# Recognition of a fibronectin type-III protein by a helical minibinder

The target was a fibronectin type-III domain-containing protein from *Labilithrix luteola*: MAACSSDSKPTDPIPASDAGNTEQTGNEADAGAEEDAESDAGKALAAPTITMVMKMAGGLHVTWTNNERDCDAIEGERKTKGTPGTDWAVVFTVPDGTVDNKHDAPLQAGTTYTYRLRCKKGADYSPYSNEMSGTP

The starting design was a minibinder of 64 residues: DDDDFYNFIFRLLRRLKRRYRRRGGFSRAEIDYYMRYFYYLFKRNGINVDEEEVYEFLLRYFQA

The site centred on target strands bearing M52, M54, M56, H61, T63, N101 and H103. Binder residues Y6 and F10 of helix 1 and F57 of helix 3 covered this surface, flanked by salt bridges from binder D3 to target K102 and binder R14 to target D100. Helices 1 and 2 also met the target's N-terminal stretch. All structures and outcomes were computed, and none was measured by experiment.

## The aromatic residues facing the strands

The first mutant combined F10W and F57Y, and its predicted binding weakened relative to the starting design. Binder F10 had rested against target H61, T63 and N101, whereas the bulkier tryptophan reached only N101. Binder Y57 kept the target methionines and hydrogen-bonded to T63, but lost H61. Uncovering that histidine may have outweighed the new bond, though neither swap was tested alone.

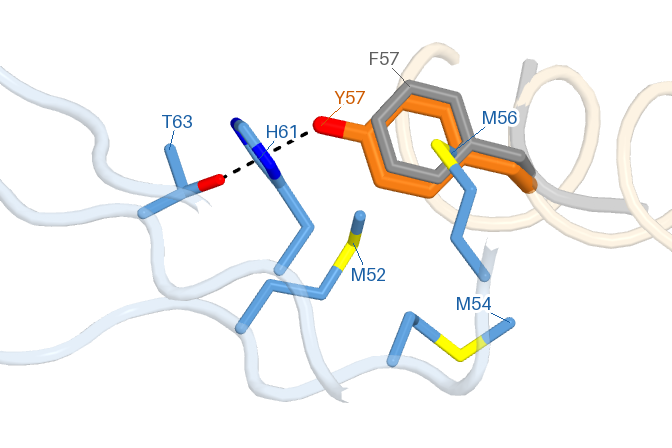
F57Y is shown with the old side chain in gray, the new one in orange, and target M52, M54, M56, H61 and T63 in blue. Throughout, dashed lines are the polar contacts of just the one model drawn; some don't hold up in repeat predictions, and the text doesn't count them.

With Y6S installed, the design was predicted to be a far inferior binder. The tyrosine had lain across target M56, H61 and H103, and with serine no reliable bound arrangement emerged. A small hydroxyl-bearing side chain presumably could not replace a broad ring against the histidines.

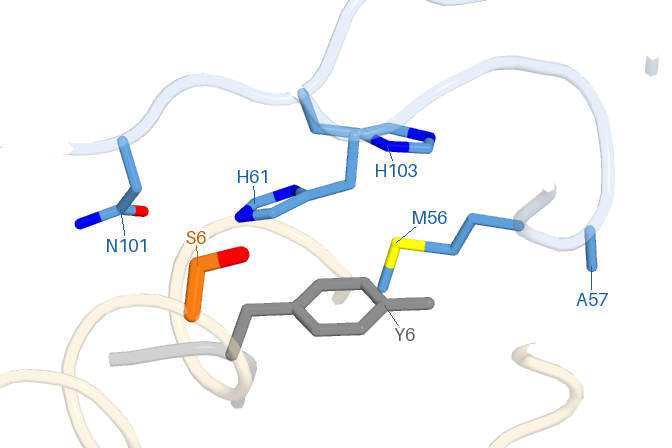
Y6S is shown beside target M56, H61 and H103.

Checked in silico, Y6M with R60Y looked like a large downgrade. Both the ring at binder position 6 and the arginine lying against target M54 were replaced, and the complex became uncertain. Together with the serine result, this suggested a need for the ring, although R60Y may have contributed.

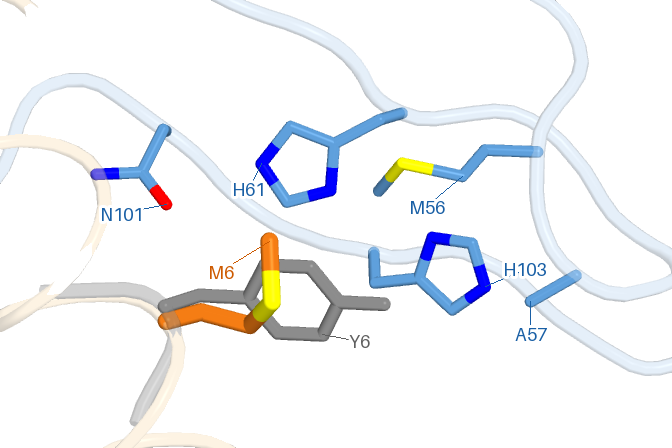
Y6M is shown near target M56, H61 and H103.

## Along helix 1

When R18Y and R19Q were made together, predicted binding stayed about level. Binder R18 had only grazed target E23, while R19 had formed a salt bridge with target D18. The binder shifted, and both new side chains merely brushed D18, so that bridge appeared dispensable.

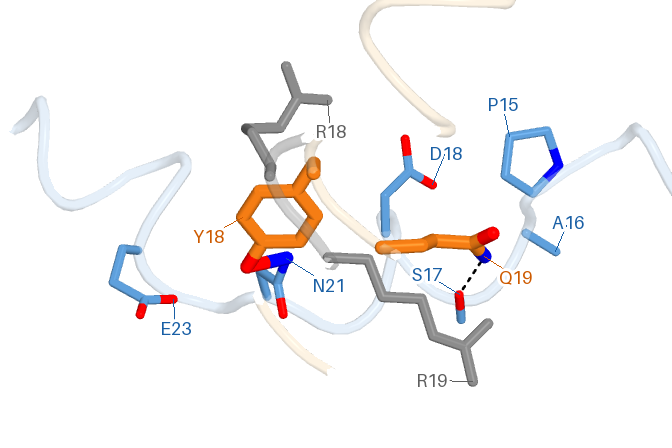
R18Y and R19Q are shown with target residues including D18 and E23.

The F10L mutant was expected to bind far less avidly than the best design so far, still the starting sequence. It could not be placed on the target with confidence. Leucine is hydrophobic but lacks a flat face, which the fit against target H61, T63 and N101 probably required.

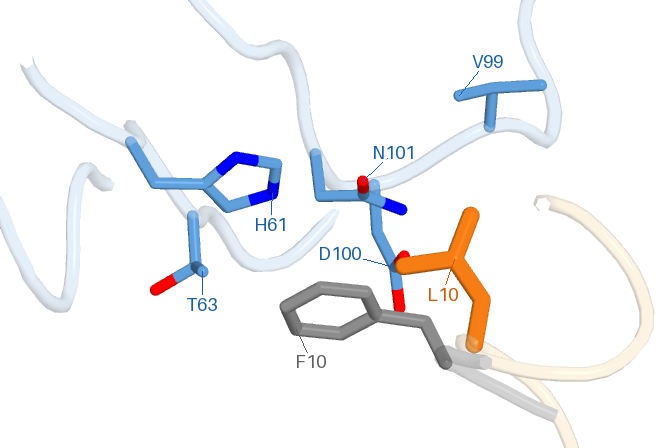
F10L is laid onto the earlier design's pose, beside target H61, T63 and N101.

The pair R18Q and R22Q roughly matched the best design so far in computed binding. Both arginines had skimmed target E23, and neither glutamine found a lasting partner. The binder moved and its Y6 left target M56, suggesting that neither this contact nor the two charges mattered much.

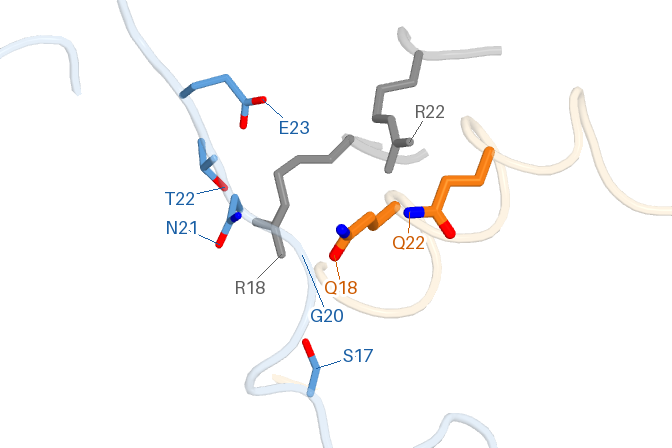
R18Q and R22Q are shown near target N21, T22 and E23.

For F10Q with Y61D, the prediction was greatly weakened binding. Polar side chains replaced the rings that had met target H61, T63 and N101 on one side and target M52 on the other, leaving no dependable pose. Losing binder F10 could have sufficed, so the cost of Y61D remained unknown.

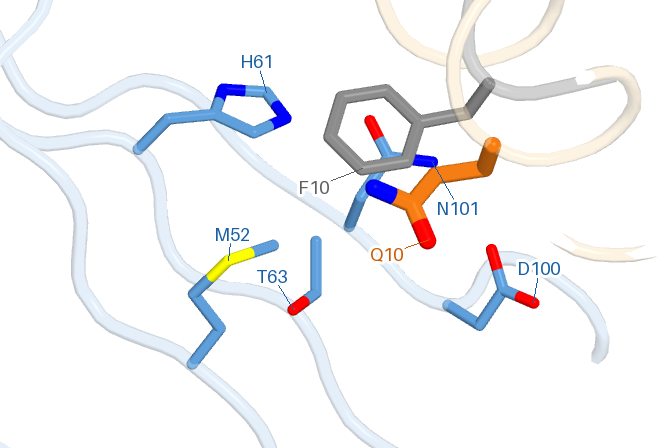
F10Q is shown with target H61, T63 and N101.

## The rim and the target's N-terminal stretch

Carrying Y33K and E53P, the design was modelled as a much poorer binder. In a shifted pose, binder K33 lay against target P13, which the tyrosine had scarcely reached. Binder E53 had leaned on target M56 and hydrogen-bonded to the backbone of A57; proline lost both and only grazed target M54. Proline also disrupts helices, making it the likelier cause, though it was not isolated.

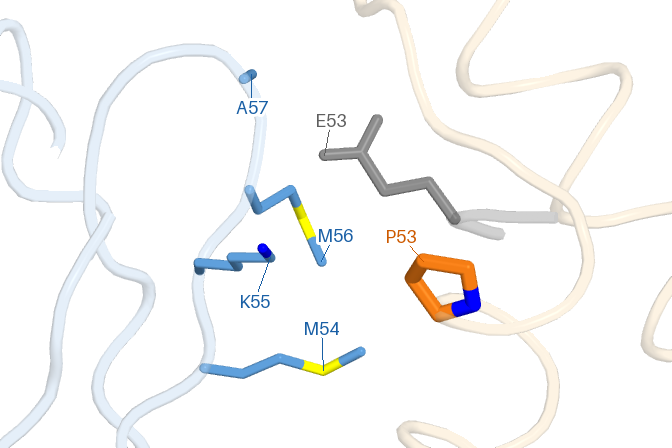
E53P is shown beside target M54, K55, M56 and A57.

In silico, F8M looked like an even trade. The phenylalanine had rested on target P10, and methionine made no persistent contact. This ring apparently contributed little, despite lying between the binder's Y6 and F10 in sequence.

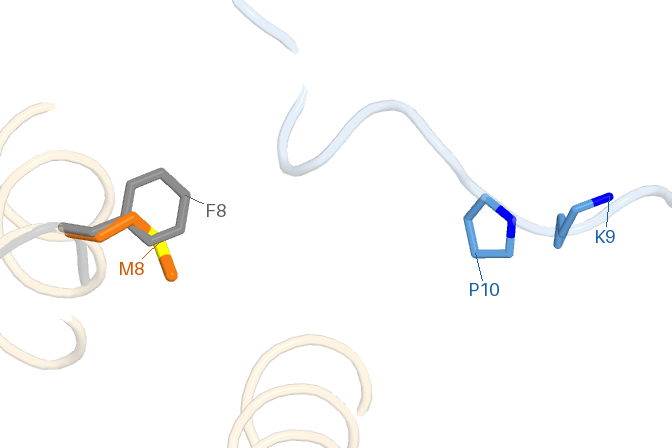
F8M is shown near target K9 and P10.

Making L12A and N45H left expected binding about where it was. Binder L12 had pressed against target I14, while alanine only brushed P13 and I14. Binder position 45 had no steady partner in either form. The pose changed and binder Y61 gained target T63, perhaps offsetting a small loss.

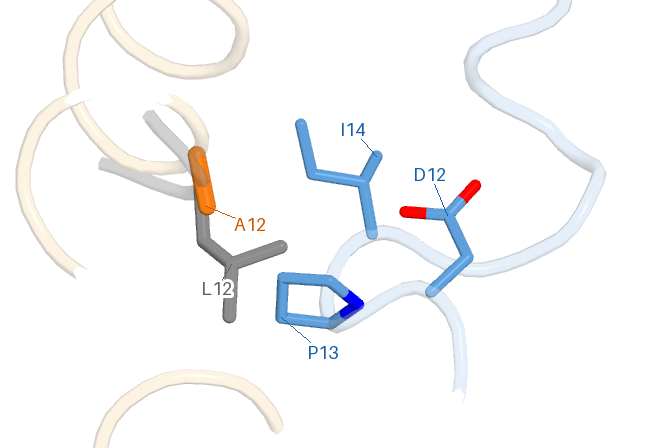
L12A is shown with target D12, P13 and I14.

The mutant bearing R14M and E53S was predicted to bind much less tightly than the best design so far. Methionine could not keep the arginine's salt bridge to target D100, and serine was probably too short to reproduce the glutamate's contacts with target M56 and A57. No trustworthy complex emerged, and either swap could have been responsible.

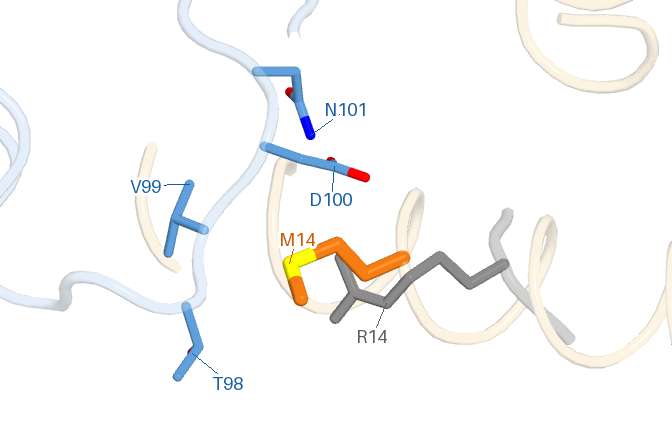
R14M is shown beside target V99, D100 and N101.

The single swap R22L fell far short of the best design so far in predicted binding, and its placement was uncertain. The contacts did not explain this: the arginine had only skimmed target E23, and glutamine had been tolerated here. This binder position may have preferred a polar side chain.

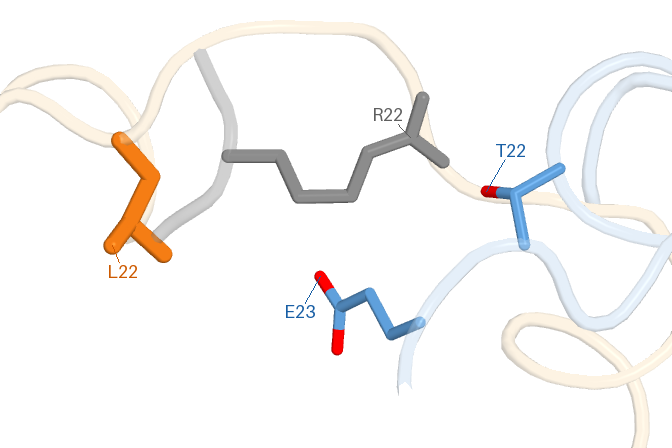
R22L is laid onto the earlier design's pose, near target T22 and E23.

For R11H with R22N, computed binding was essentially unchanged. Binder position 11 had no stable contact before or after, and N22 gave up the faint touch on target E23. Elsewhere, binder R60 gained target M52 while binder N7 lost target V99. Again, a neutral polar residue was accepted at position 22.

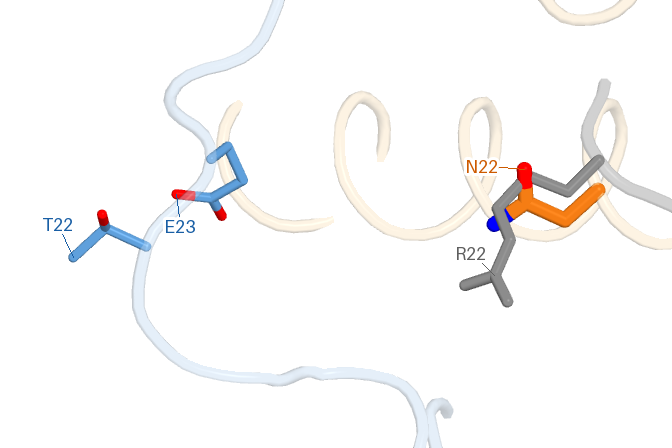
R22N is shown near target T22 and E23.

## The binder's C-terminus and the strand surface

With A64Q in place, the design was predicted to be a superior binder, and it became the best design so far. The terminal alanine had hardly reached target T51, whereas glutamine lay against target M52. The binder shifted, its R60 gaining target M52 and its Y6 losing target M56. Each of those secondary changes had occurred earlier without benefit, so the longer reach of glutamine was the more plausible explanation.

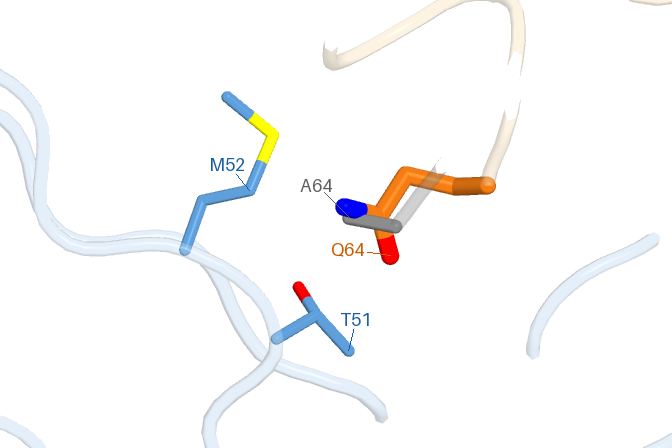
A64Q is shown with target T51 and M52.

Modelled on the design carrying Q64, F10I looked like a severe downgrade. No convincing pose remained once the ring against target H61, T63 and N101 was gone. As with leucine, a branched aliphatic side chain seemed unable to stand in for phenylalanine.

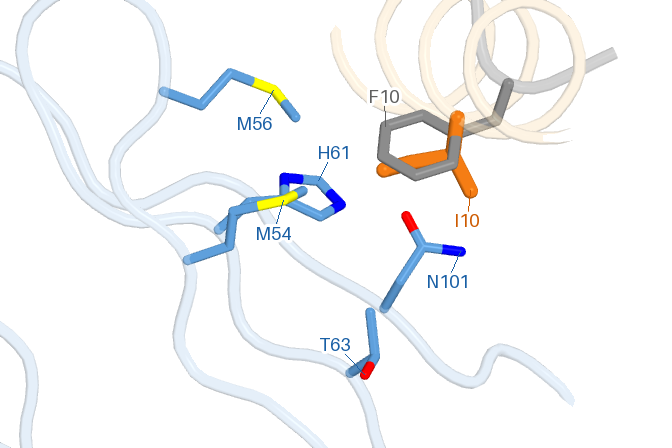
F10I is shown beside target H61, T63 and N101.

## Helix 2 and the charged flanks

When K17R and Y34D were added, predicted binding went up, and both were carried forward with Q64. Binder position 17 made no lasting contact as either residue. In the preceding design, binder Y34 had rested on target P13; aspartate let go of it, and binder Y37 left target I14 as the pose shifted. These lost contacts did not explain the gain, and neither swap could be credited alone.

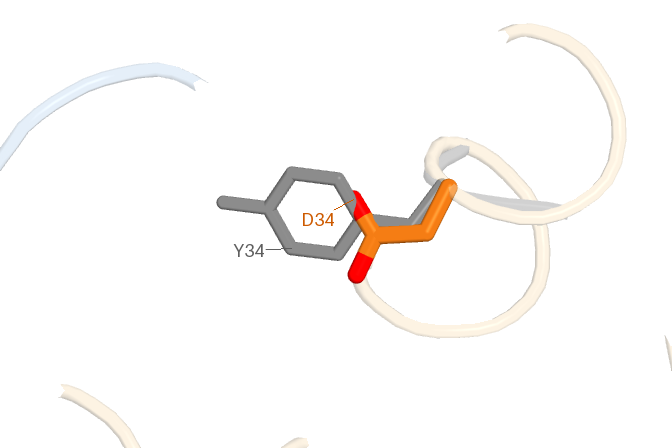
Y34D is shown with the old binder laid onto the new pose and no target residue close enough to draw.

The mutant with R14K and R60K was expected to bind about as well as the best design so far, and it was not adopted. Despite a shift in pose, binder K14 kept the salt bridge to target D100, and K60 stayed against target M52 and M54. Lysine shares arginine's positive charge and aliphatic stem, which seemed sufficient at these positions.

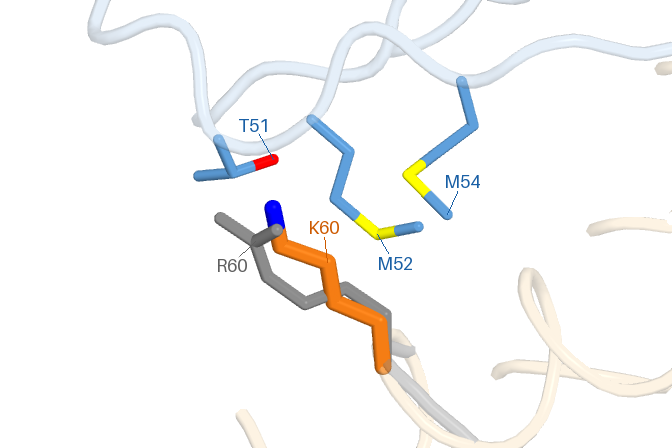
R60K is shown near target T51, M52 and M54, with the old binder laid onto the new pose.

## The whole interface

The best design overall carried K17R, Y34D and A64Q, and was predicted to bind better than the start, with a confidently modelled interface: DDDDFYNFIFRLLRRLRRRYRRRGGFSRAEIDYDMRYFYYLFKRNGINVDEEEVYEFLLRYFQQ

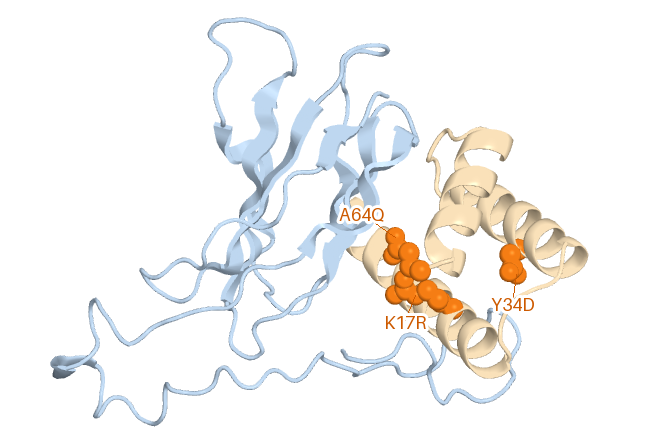
The final complex is shown with the target in pale blue, the binder in pale orange, and the side chains changed by K17R, Y34D and A64Q as orange spheres.

The predictions favored an aromatic core over the target's strands: binder Y6 against target H61 and H103, F10 against target H61, T63 and N101, and F57 across target M52, M54, M56, H61 and T63. Single swaps supported Y6 and especially F10, where every mutant tried fared worse. The case for F57 rested on its contacts and a double mutant.

Around this core, they favored arginine or lysine at binder position 14, facing target D100, and at position 60, over target M52 and M54. Long polar side chains suited the edges, where binder E53 and Q64 lay against target methionines and, in the final complex, hydrogen-bonded to the backbones of target A57 and T51, respectively. Binder D3, F42, V49 and Y61 also made contacts but were never varied alone.

Several contacts with the target's N-terminal stretch appeared expendable. The predictions argued instead against serine at binder position 6, aliphatic residues at 10 and leucine at 22, and, with less certainty, against removing the charge at 14 or putting proline or serine at 53.